Designing a small protein to hold a bacterial adenylyltransferase

The target is a probable nicotinate-nucleotide adenylyltransferase from bacteria, a member of an enzyme family that helps make NAD. The binder is a 90-residue minibinder. Every structure and every outcome here is computed, a model's reasonable estimate and not a laboratory measurement.

Target sequence: MKIGLLGGAFNPPHLAHLHMAAQSIDFAGFDEIWFLPNFGQQPPKPDVASVKDRLAMTKMLSLPKTKISTLEIDNKLSGNTIELLPYLPKEHSYTFIMGVDWLPSFTQWGSWQELIKKLPFLVFPRSGFPNEPLYENMTVLSHPLLMINDISATKIRERVKQGLPIDQFVPSGVAEYIKTHELYKS
Starting binder sequence: NKLLDSVYEWFVAVLQRVMKRKKNPNDASRQKARELARQFREELIEVAEEYDDDDDFGDGDDDDDDEEFRELLRPLLRKFARPVDALRNN

Predicted structure:
Amino acid sequence: MKIGLLGGAFNPPHLAHLHMAAQSIDFAGFDEIWFLPNFGQQPPKPDVASVKDRLAMTKMLSLPKTKISTLEIDNKLSGNTIELLPYLPKEHSYTFIMGVDWLPSFTQWGSWQELIKKLPFLVFPRSGFPNEPLYENMTVLSHPLLMINDISATKIRERVKQGLPIDQFVPSGVAEYIKTHELYKS
Amino acid sequence: NKLLDSVYEWFVAVLQRVMKRKKNPNDASRQKARELARQFREELIEVAEEYDDDDDFGDGDDDDDDEEFRELLRPLLRKFARPVDALRNN
Repeated sequence: MKIGLLGGAFNPPHLAHLHMAAQSIDFAGFDEIWFLPNFGQQPPKPDVASVKDRLAMTKMLSLPKTKISTLEIDNKLSGNTIELLPYLPKEHSYTFIMGVDWLPSFTQWGSWQELIKKLPFLVFPRSGFPNEPLYENMTVLSHPLLMINDISATKIRERVKQGLPIDQFVPSGVAEYIKTHELYKS
Repeated sequence: NKLLDSVYEWFVAVLQRVMKRKKNPNDASRQKARELARQFREELIEVAEEYDDDDDFGDGDDDDDDEEFRELLRPLLRKFARPVDALRNN
């Protein structure tokens, strides 16, 4: 199968994650998208929900042809994507999916030169960002029907701190989970 | 600071790719590209000074810290998007 890997903290997951997954399936020919919540620093920094909470919320990303992969959590990986490669089932082909906003710091990724040779990258454009694919094994998604938004976990957490509603920016169930577990209040 | 150097080098690489796609770049467009790189570097340093100048943040679990940094950079990158497009199309 052709698998798209969509990694991140999911702190919390939000509709831009769903939109990236859906449009990668629609326009880039993936059989499945795997959401890969990272393990993260332990104990987590104050504005980062626990692994348990982030995983619980990530499971609410509900879309046909998507799965949750716990490989990074189960193996307590550092967050360096190169470390993921040995754990991926060998019967599939993999492409890493990310927003163009990750490119400015890409050369800080662990073993980034080896990584880009071993793993294809699909880059999701962002309005107002330079969308230049700088590396041979990297492609920027382009389609006339592509829809881009500016939803970010940082802005969602700030809305929670201010008591603003978040229901329209997160998957069904995530806003209630945040409320009942008192996440992001401080 | 390795993170700021990475961002600057990335922006320079974007400008270089824009210039490479021009079939006949001239001295004015090369001068404009150099000026954009200089202006970007100056503003990048100011953004970093305003928010955080601790230099540890490039060596840990970059995925979690990277989101906060990316949101910090977003206004700067948007400011330079139009000048880069003007260079591409001129």

How does the starting design sit? Two of its helices do most of the work. On helix 1, binder Trp10 lies against target Leu103, Pro104, Pro130 and Leu134, while binder Ser6 hydrogen-bonds to Thr107 and to the backbone of Pro104. On helix 3, binder Arg70 pairs with target Asp101, binder Glu67 with target Arg157, and binder Leu77 rests on target Phe129. An acidic loop leads into helix 3, whose Asp65 pairs with target Lys45. Each round changes one or two residues of the parent sequence, the best design so far, and a mutation is carried forward only if the prediction improves.

What happens if the acidic loop gets a slightly longer acid, D64E? Predicted affinity is about the same, so the parent sequence stays. Asp64 only grazes target Ala9, and Glu64 does little more, brushing Ala9, Asn11 and Arg157. The charge is unchanged and neither side chain has a firm partner, which probably explains the flat result.

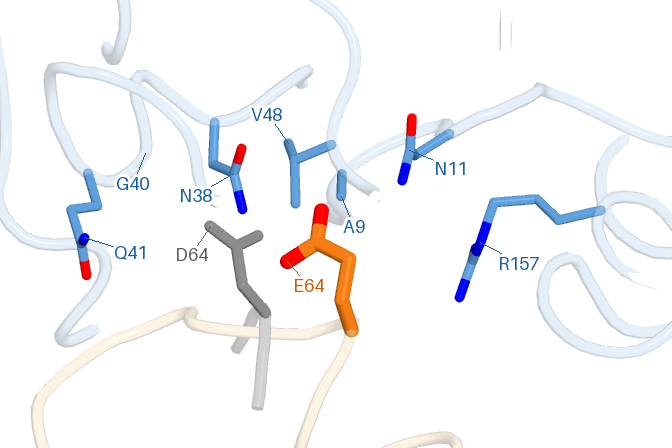
D64E, with the old side chain in gray, the new one in orange and target residues including Ala9, Asn11 and Arg157 in blue. In every panel, a dashed line is a polar contact in that particular model; the text goes by what most predictions agree on, which may be fewer bonds.

Now take the two helices together: can methionine replace both a tryptophan and an arginine, W10M+R70M? This is a poorer predicted binder, and the parent sequence is kept. Met10 still touches Leu103, Pro104 and Pro130 but loses Leu134. Met70 leans on Pro104 and Phe129, giving up Trp102 and the salt bridge with Asp101. An uncharged side chain cannot replace that salt bridge, a likely part of the cost, but the whole pose also shifts and the two mutations cannot be separated.

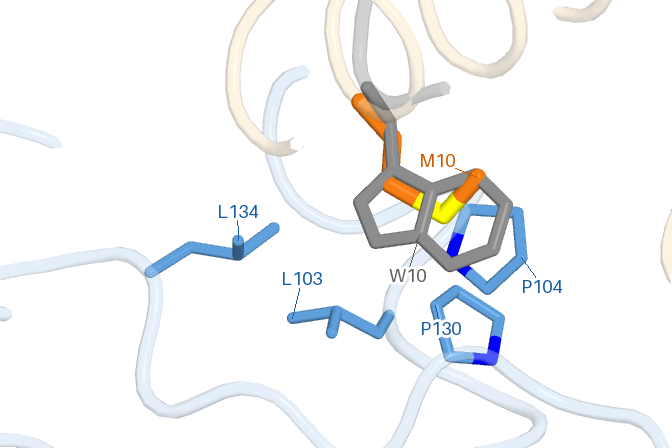
W10M, shown with target residues Leu103, Pro104, Pro130 and Leu134.

Does a longer acid help one position earlier in the loop, with D63E? Computed binding barely moves, and the parent sequence remains. Asp63 skims target Asn38 and Trp102, whereas Glu63 settles against Trp102. The extra reach gains a contact, but apparently not one that matters much to the prediction.

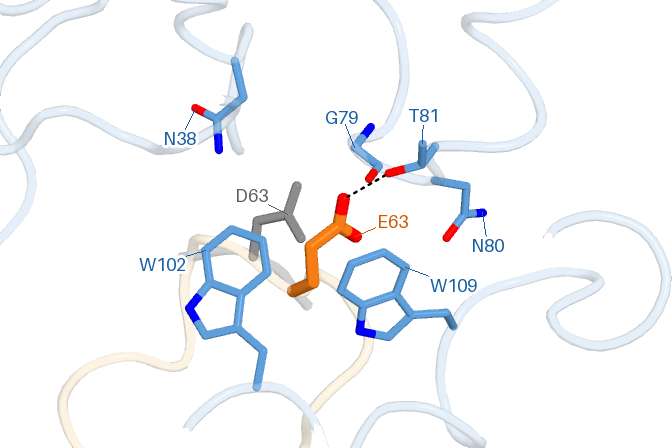
D63E, shown with target residues including Asn38 and Trp102.

What if two arginines, one on each helix, lose their charge through R17L+R88S? By the score the pair is neither superior nor inferior, and it is not carried forward. Arg17 hydrogen-bonds to the backbone of target Pro133, while Leu17 packs against Glu132 instead. Arg88 has a salt bridge with Glu132, and Ser88 has no steady contact. Losing that charge pairing would be expected to hurt, so the contacts alone don't explain the even result.

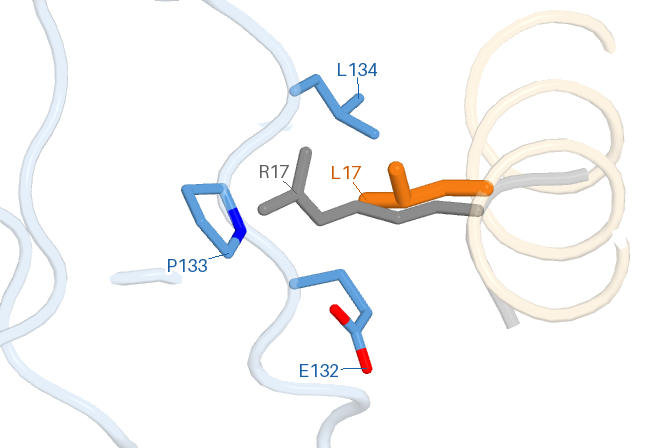
R17L, shown with target residues Glu132, Pro133 and Leu134.

Can an aromatic side chain take over from arginine in helix 3, with R74Y? The predicted strength is essentially unchanged, and the parent sequence stands. Arg74 has a salt bridge with target Asp150 but also lies near the positive charges of Arg126 and Lys155. Tyr74 gives up the salt bridge, keeps its contact with Phe129, and adds packing on Arg126 and a hydrogen bond to the backbone of Ser127. Gains and losses may roughly cancel.

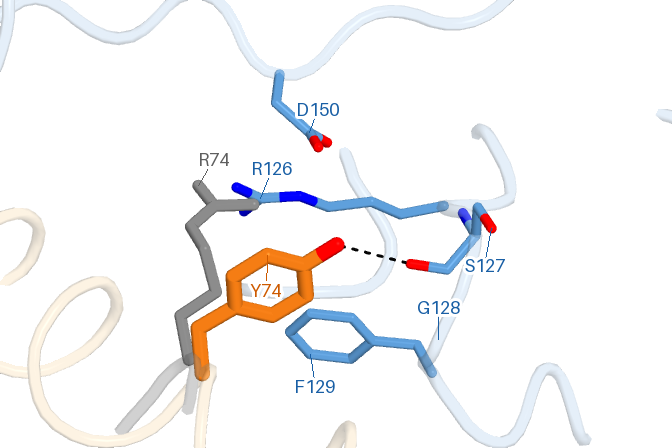
R74Y, shown with target residues including Arg126, Ser127, Phe129 and Asp150.

One turn further along helix 3, what does it do to swap a greasy residue for a small polar one, L77S? It is a better predicted binder, and it becomes the new parent sequence. Leu77 simply packs on target Phe129. Ser77 keeps that contact and adds a side-chain hydrogen bond to the backbone of Gly128. Elsewhere, binder Trp10 and Leu73 now also reach Phe129. A small polar residue probably suits this spot because it can bond to the target backbone without crowding its neighbors.

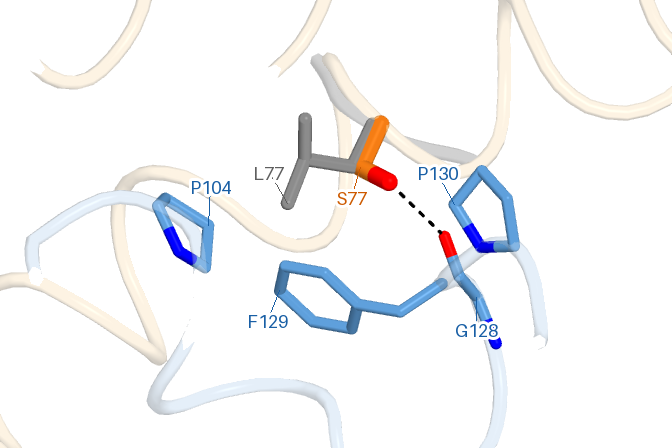
L77S, shown with target residues Pro104, Gly128, Phe129 and Pro130.

With Ser77 in place, what do two branched, greasy residues do in S6I+R70V? Predicted affinity is neither clearly higher nor lower, so the parent sequence is retained. Ile6 keeps its contact with target Gln108 but loses the hydrogen bonds to Thr107 and to the backbone of Pro104. Val70 loses the salt bridge with Asp101, though binder Arg74 forms one with that same residue. This substitute pairing may soften the loss, but the round cannot say how much each mutation contributes.

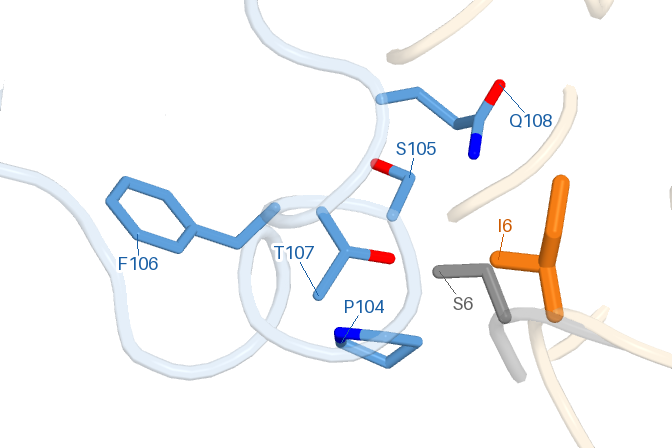
S6I, shown with target residues including Pro104, Thr107 and Gln108.

Is any aromatic ring enough at position 10, or does its size matter, as W10Y asks? Tyrosine is predicted to bind more weakly, and tryptophan stays. Trp10 spans target Leu103, Pro104, Phe129, Pro130 and Leu134; Tyr10 keeps Leu103, Pro104 and Leu134 but loses Phe129 and Pro130. The smaller ring likely covers less of this greasy patch.

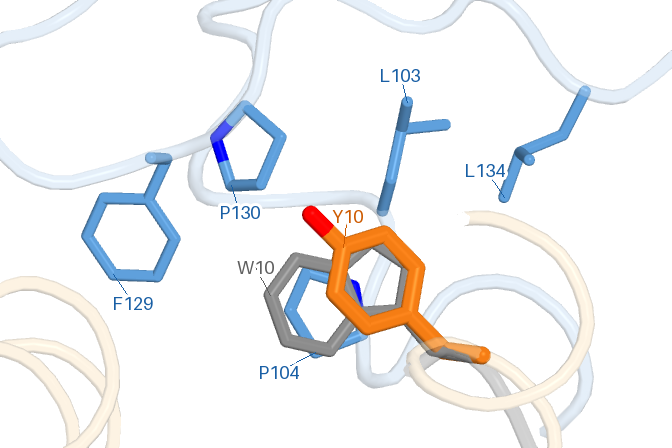
W10Y, shown with target residues Leu103, Pro104, Phe129, Pro130 and Leu134.

What about trimming helix 1 while filling out the far part of helix 3, with S6A+A81L? Computed binding goes up, and both mutations enter the parent sequence. Ala6 gives up the hydrogen bonds of Ser6 and keeps only the contact with target Gln108. Leu81, where Ala81 has no steady contact, packs on Gly128, Phe129 and Pro130. The new greasy contact is a plausible source of the gain, but the two mutations are never tested apart.

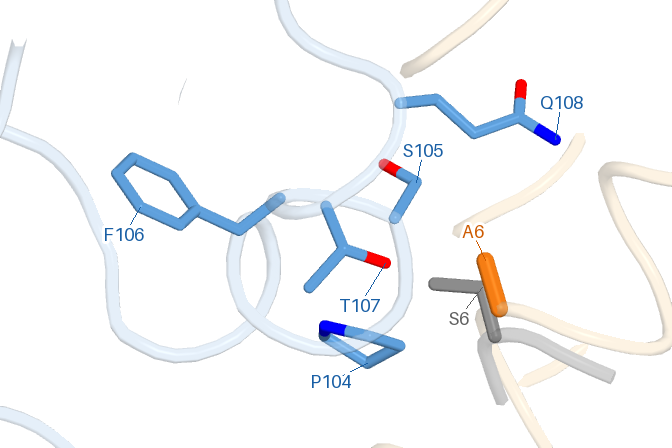
S6A, shown with target residues including Pro104, Thr107 and Gln108.

How does the design take a new charge in the loop and a lost one in helix 3, F57K+R74Q? The outcome is level with the parent sequence, which is left as it is. Phe57 packs on target Lys45, while Lys57 places a second positive charge near it. Gln74 keeps the packing on Phe129 and the side-chain hydrogen bond to the backbone of Ser127, and it removes a positive charge from beside Arg126. One change may offset the other.

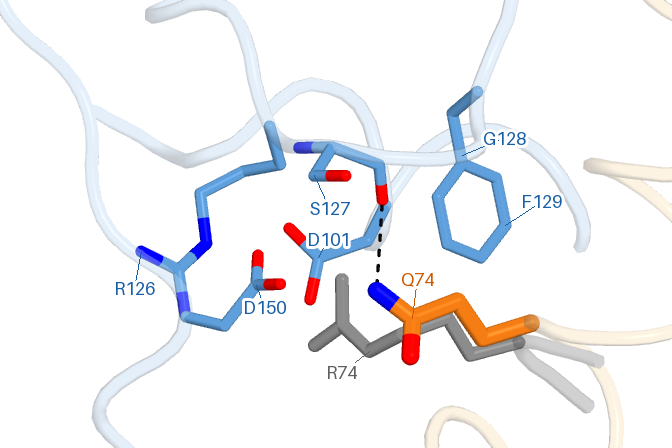
R74Q, shown with target residues including Arg126, Ser127 and Phe129.

Suppose helix 3 loses a whole side chain while the binder's first residue changes too, N1Q+R70G? This version is inferior by the score and is set aside. Residue 1 has no steady target contact before or after. Arg70 packs on Asp101 and Trp102 and pairs with Asp101, whereas Gly70 only grazes Asp101 and Phe129. Suspicion falls on the missing arginine, though the pose shifts as well and the mutations were made together.

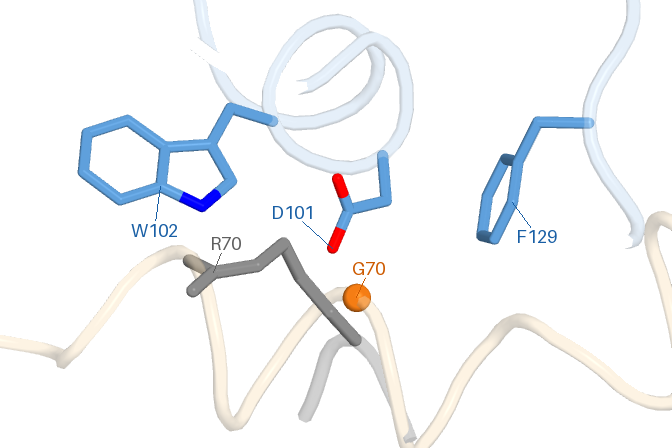
R70G, shown with target residues Asp101, Trp102 and Phe129.

Does the loop need its negative charge at position 64, or will a neutral side chain do, D64Q? The model sees no meaningful difference, and the parent sequence holds its place. Asp64 packs on target Val48; Gln64 moves to Gly79 as the pose shifts. Neither residue pairs with a target charge, so the charge here is probably not critical.

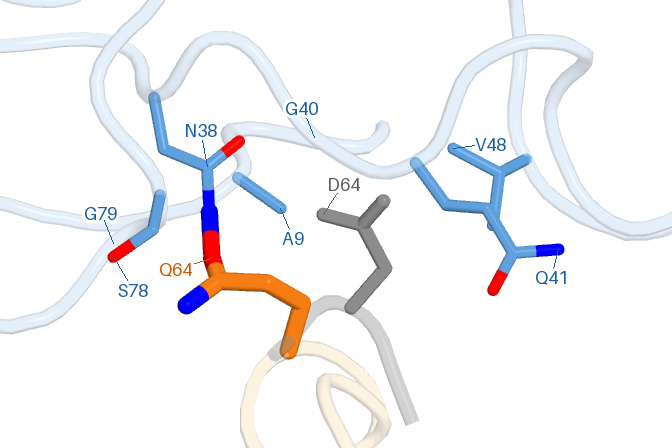
D64Q, shown with target residues including Val48 and Gly79.

What if the loop gains an aromatic ring while helix 3 keeps only a stub, D61F+R70A? Predicted binding holds about steady, and neither mutation is adopted. Asp61 hydrogen-bonds to target Thr81 and packs on Trp109, while Phe61 merely grazes Ser78, Gly79 and Asn80. Ala70 still touches Asp101 but has no charge to pair with it. With so many contacts lost, including binder Glu67's salt bridge with Arg157, the contacts don't explain why the prediction holds.

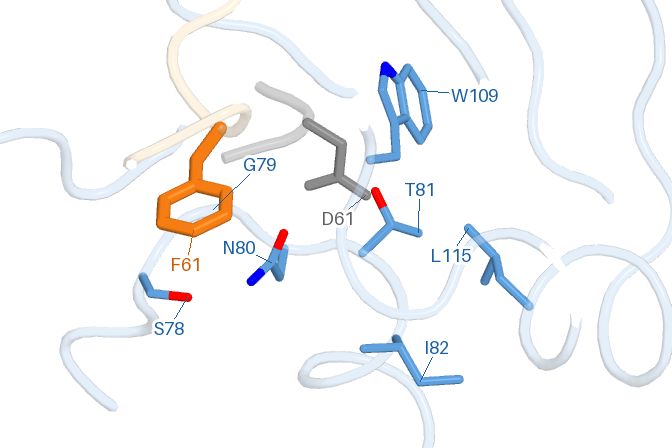
D61F, shown with target residues including Thr81, Trp109 and Gly79.

Position 77 now holds serine, so what does a large aromatic ring do there, S77F? The result is a poorer predicted binder, and serine stays. Phe77 packs on target Pro104, Phe129 and Pro130 but loses the hydrogen bond to the backbone of Gly128. Binder Trp10 also loses its contact with Phe129. More greasy contact at this position does not pay, perhaps because the bulk disturbs its neighbors.

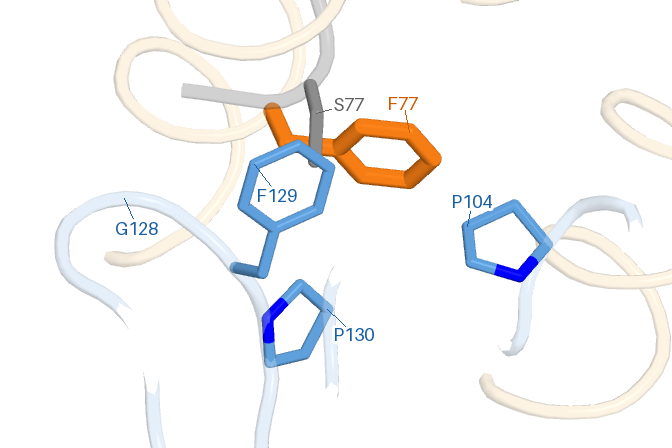
S77F, shown with target residues Pro104, Gly128, Phe129 and Pro130.

And if position 10 keeps its greasy character but loses its rings, alongside a change near the start of helix 1, K2N+W10L? Predicted affinity is far lower, and the parent sequence is unchanged. The model no longer settles on a trustworthy placement, so there are no new contacts to compare. Lys2 only grazes target Gln108, while Trp10 touches four target residues, so the loss of tryptophan is the likelier cause, though not an isolated one.

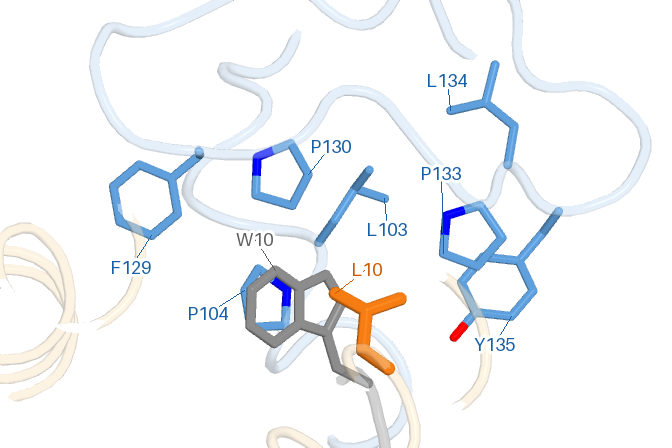
W10L, shown with target residues including Leu103, Pro104, Phe129 and Pro130.

The best design overall is therefore the starting sequence with L77S, S6A and A81L, and it is predicted to bind far more tightly than the start.

Best binder sequence: NKLLDAVYEWFVAVLQRVMKRKKNPNDASRQKARELARQFREELIEVAEEYDDDDDFGDGDDDDDDEEFRELLRPLSRKFLRPVDALRNN

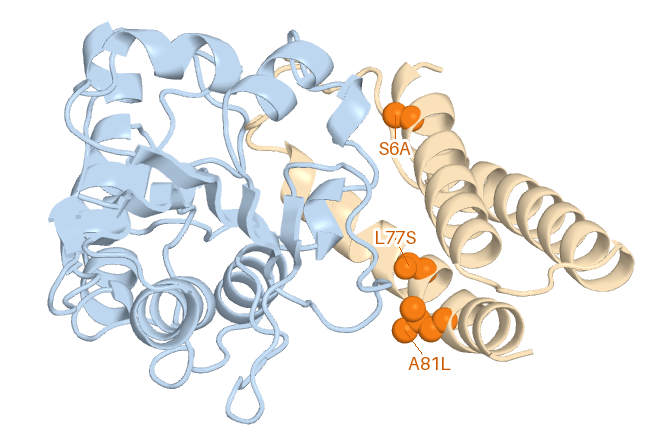
The whole complex of the best design, with the target in pale blue, the binder in pale orange and the side chains that differ from the start as orange spheres.

What, then, does this target want from a binder? The predictions favor a large aromatic at position 10, against the greasy patch of Leu103, Pro104, Phe129 and Pro130. Tyrosine alone does worse, and methionine and leucine do worse in company with other mutations. At position 77 they favor a small polar residue that can bond to the backbone of Gly128, since both leucine and phenylalanine score lower than serine. Leucine at 81 looks useful on Gly128, Phe129 and Pro130, but it arrived together with alanine at 6, so its share of the gain is unproven. At 70, arginine is the sensible choice facing Asp101 and Trp102: none of its four replacements improves the prediction, though two are level with it and all were tested beside another mutation. Acids suit the positive spots, with Asp65 on Lys45 and Glu67 on Arg157. Positions 63, 64 and 74 seem more forgiving. The things to avoid are shrinking Trp10, putting greasy bulk at 77, and giving up the charge at 70 without something in return.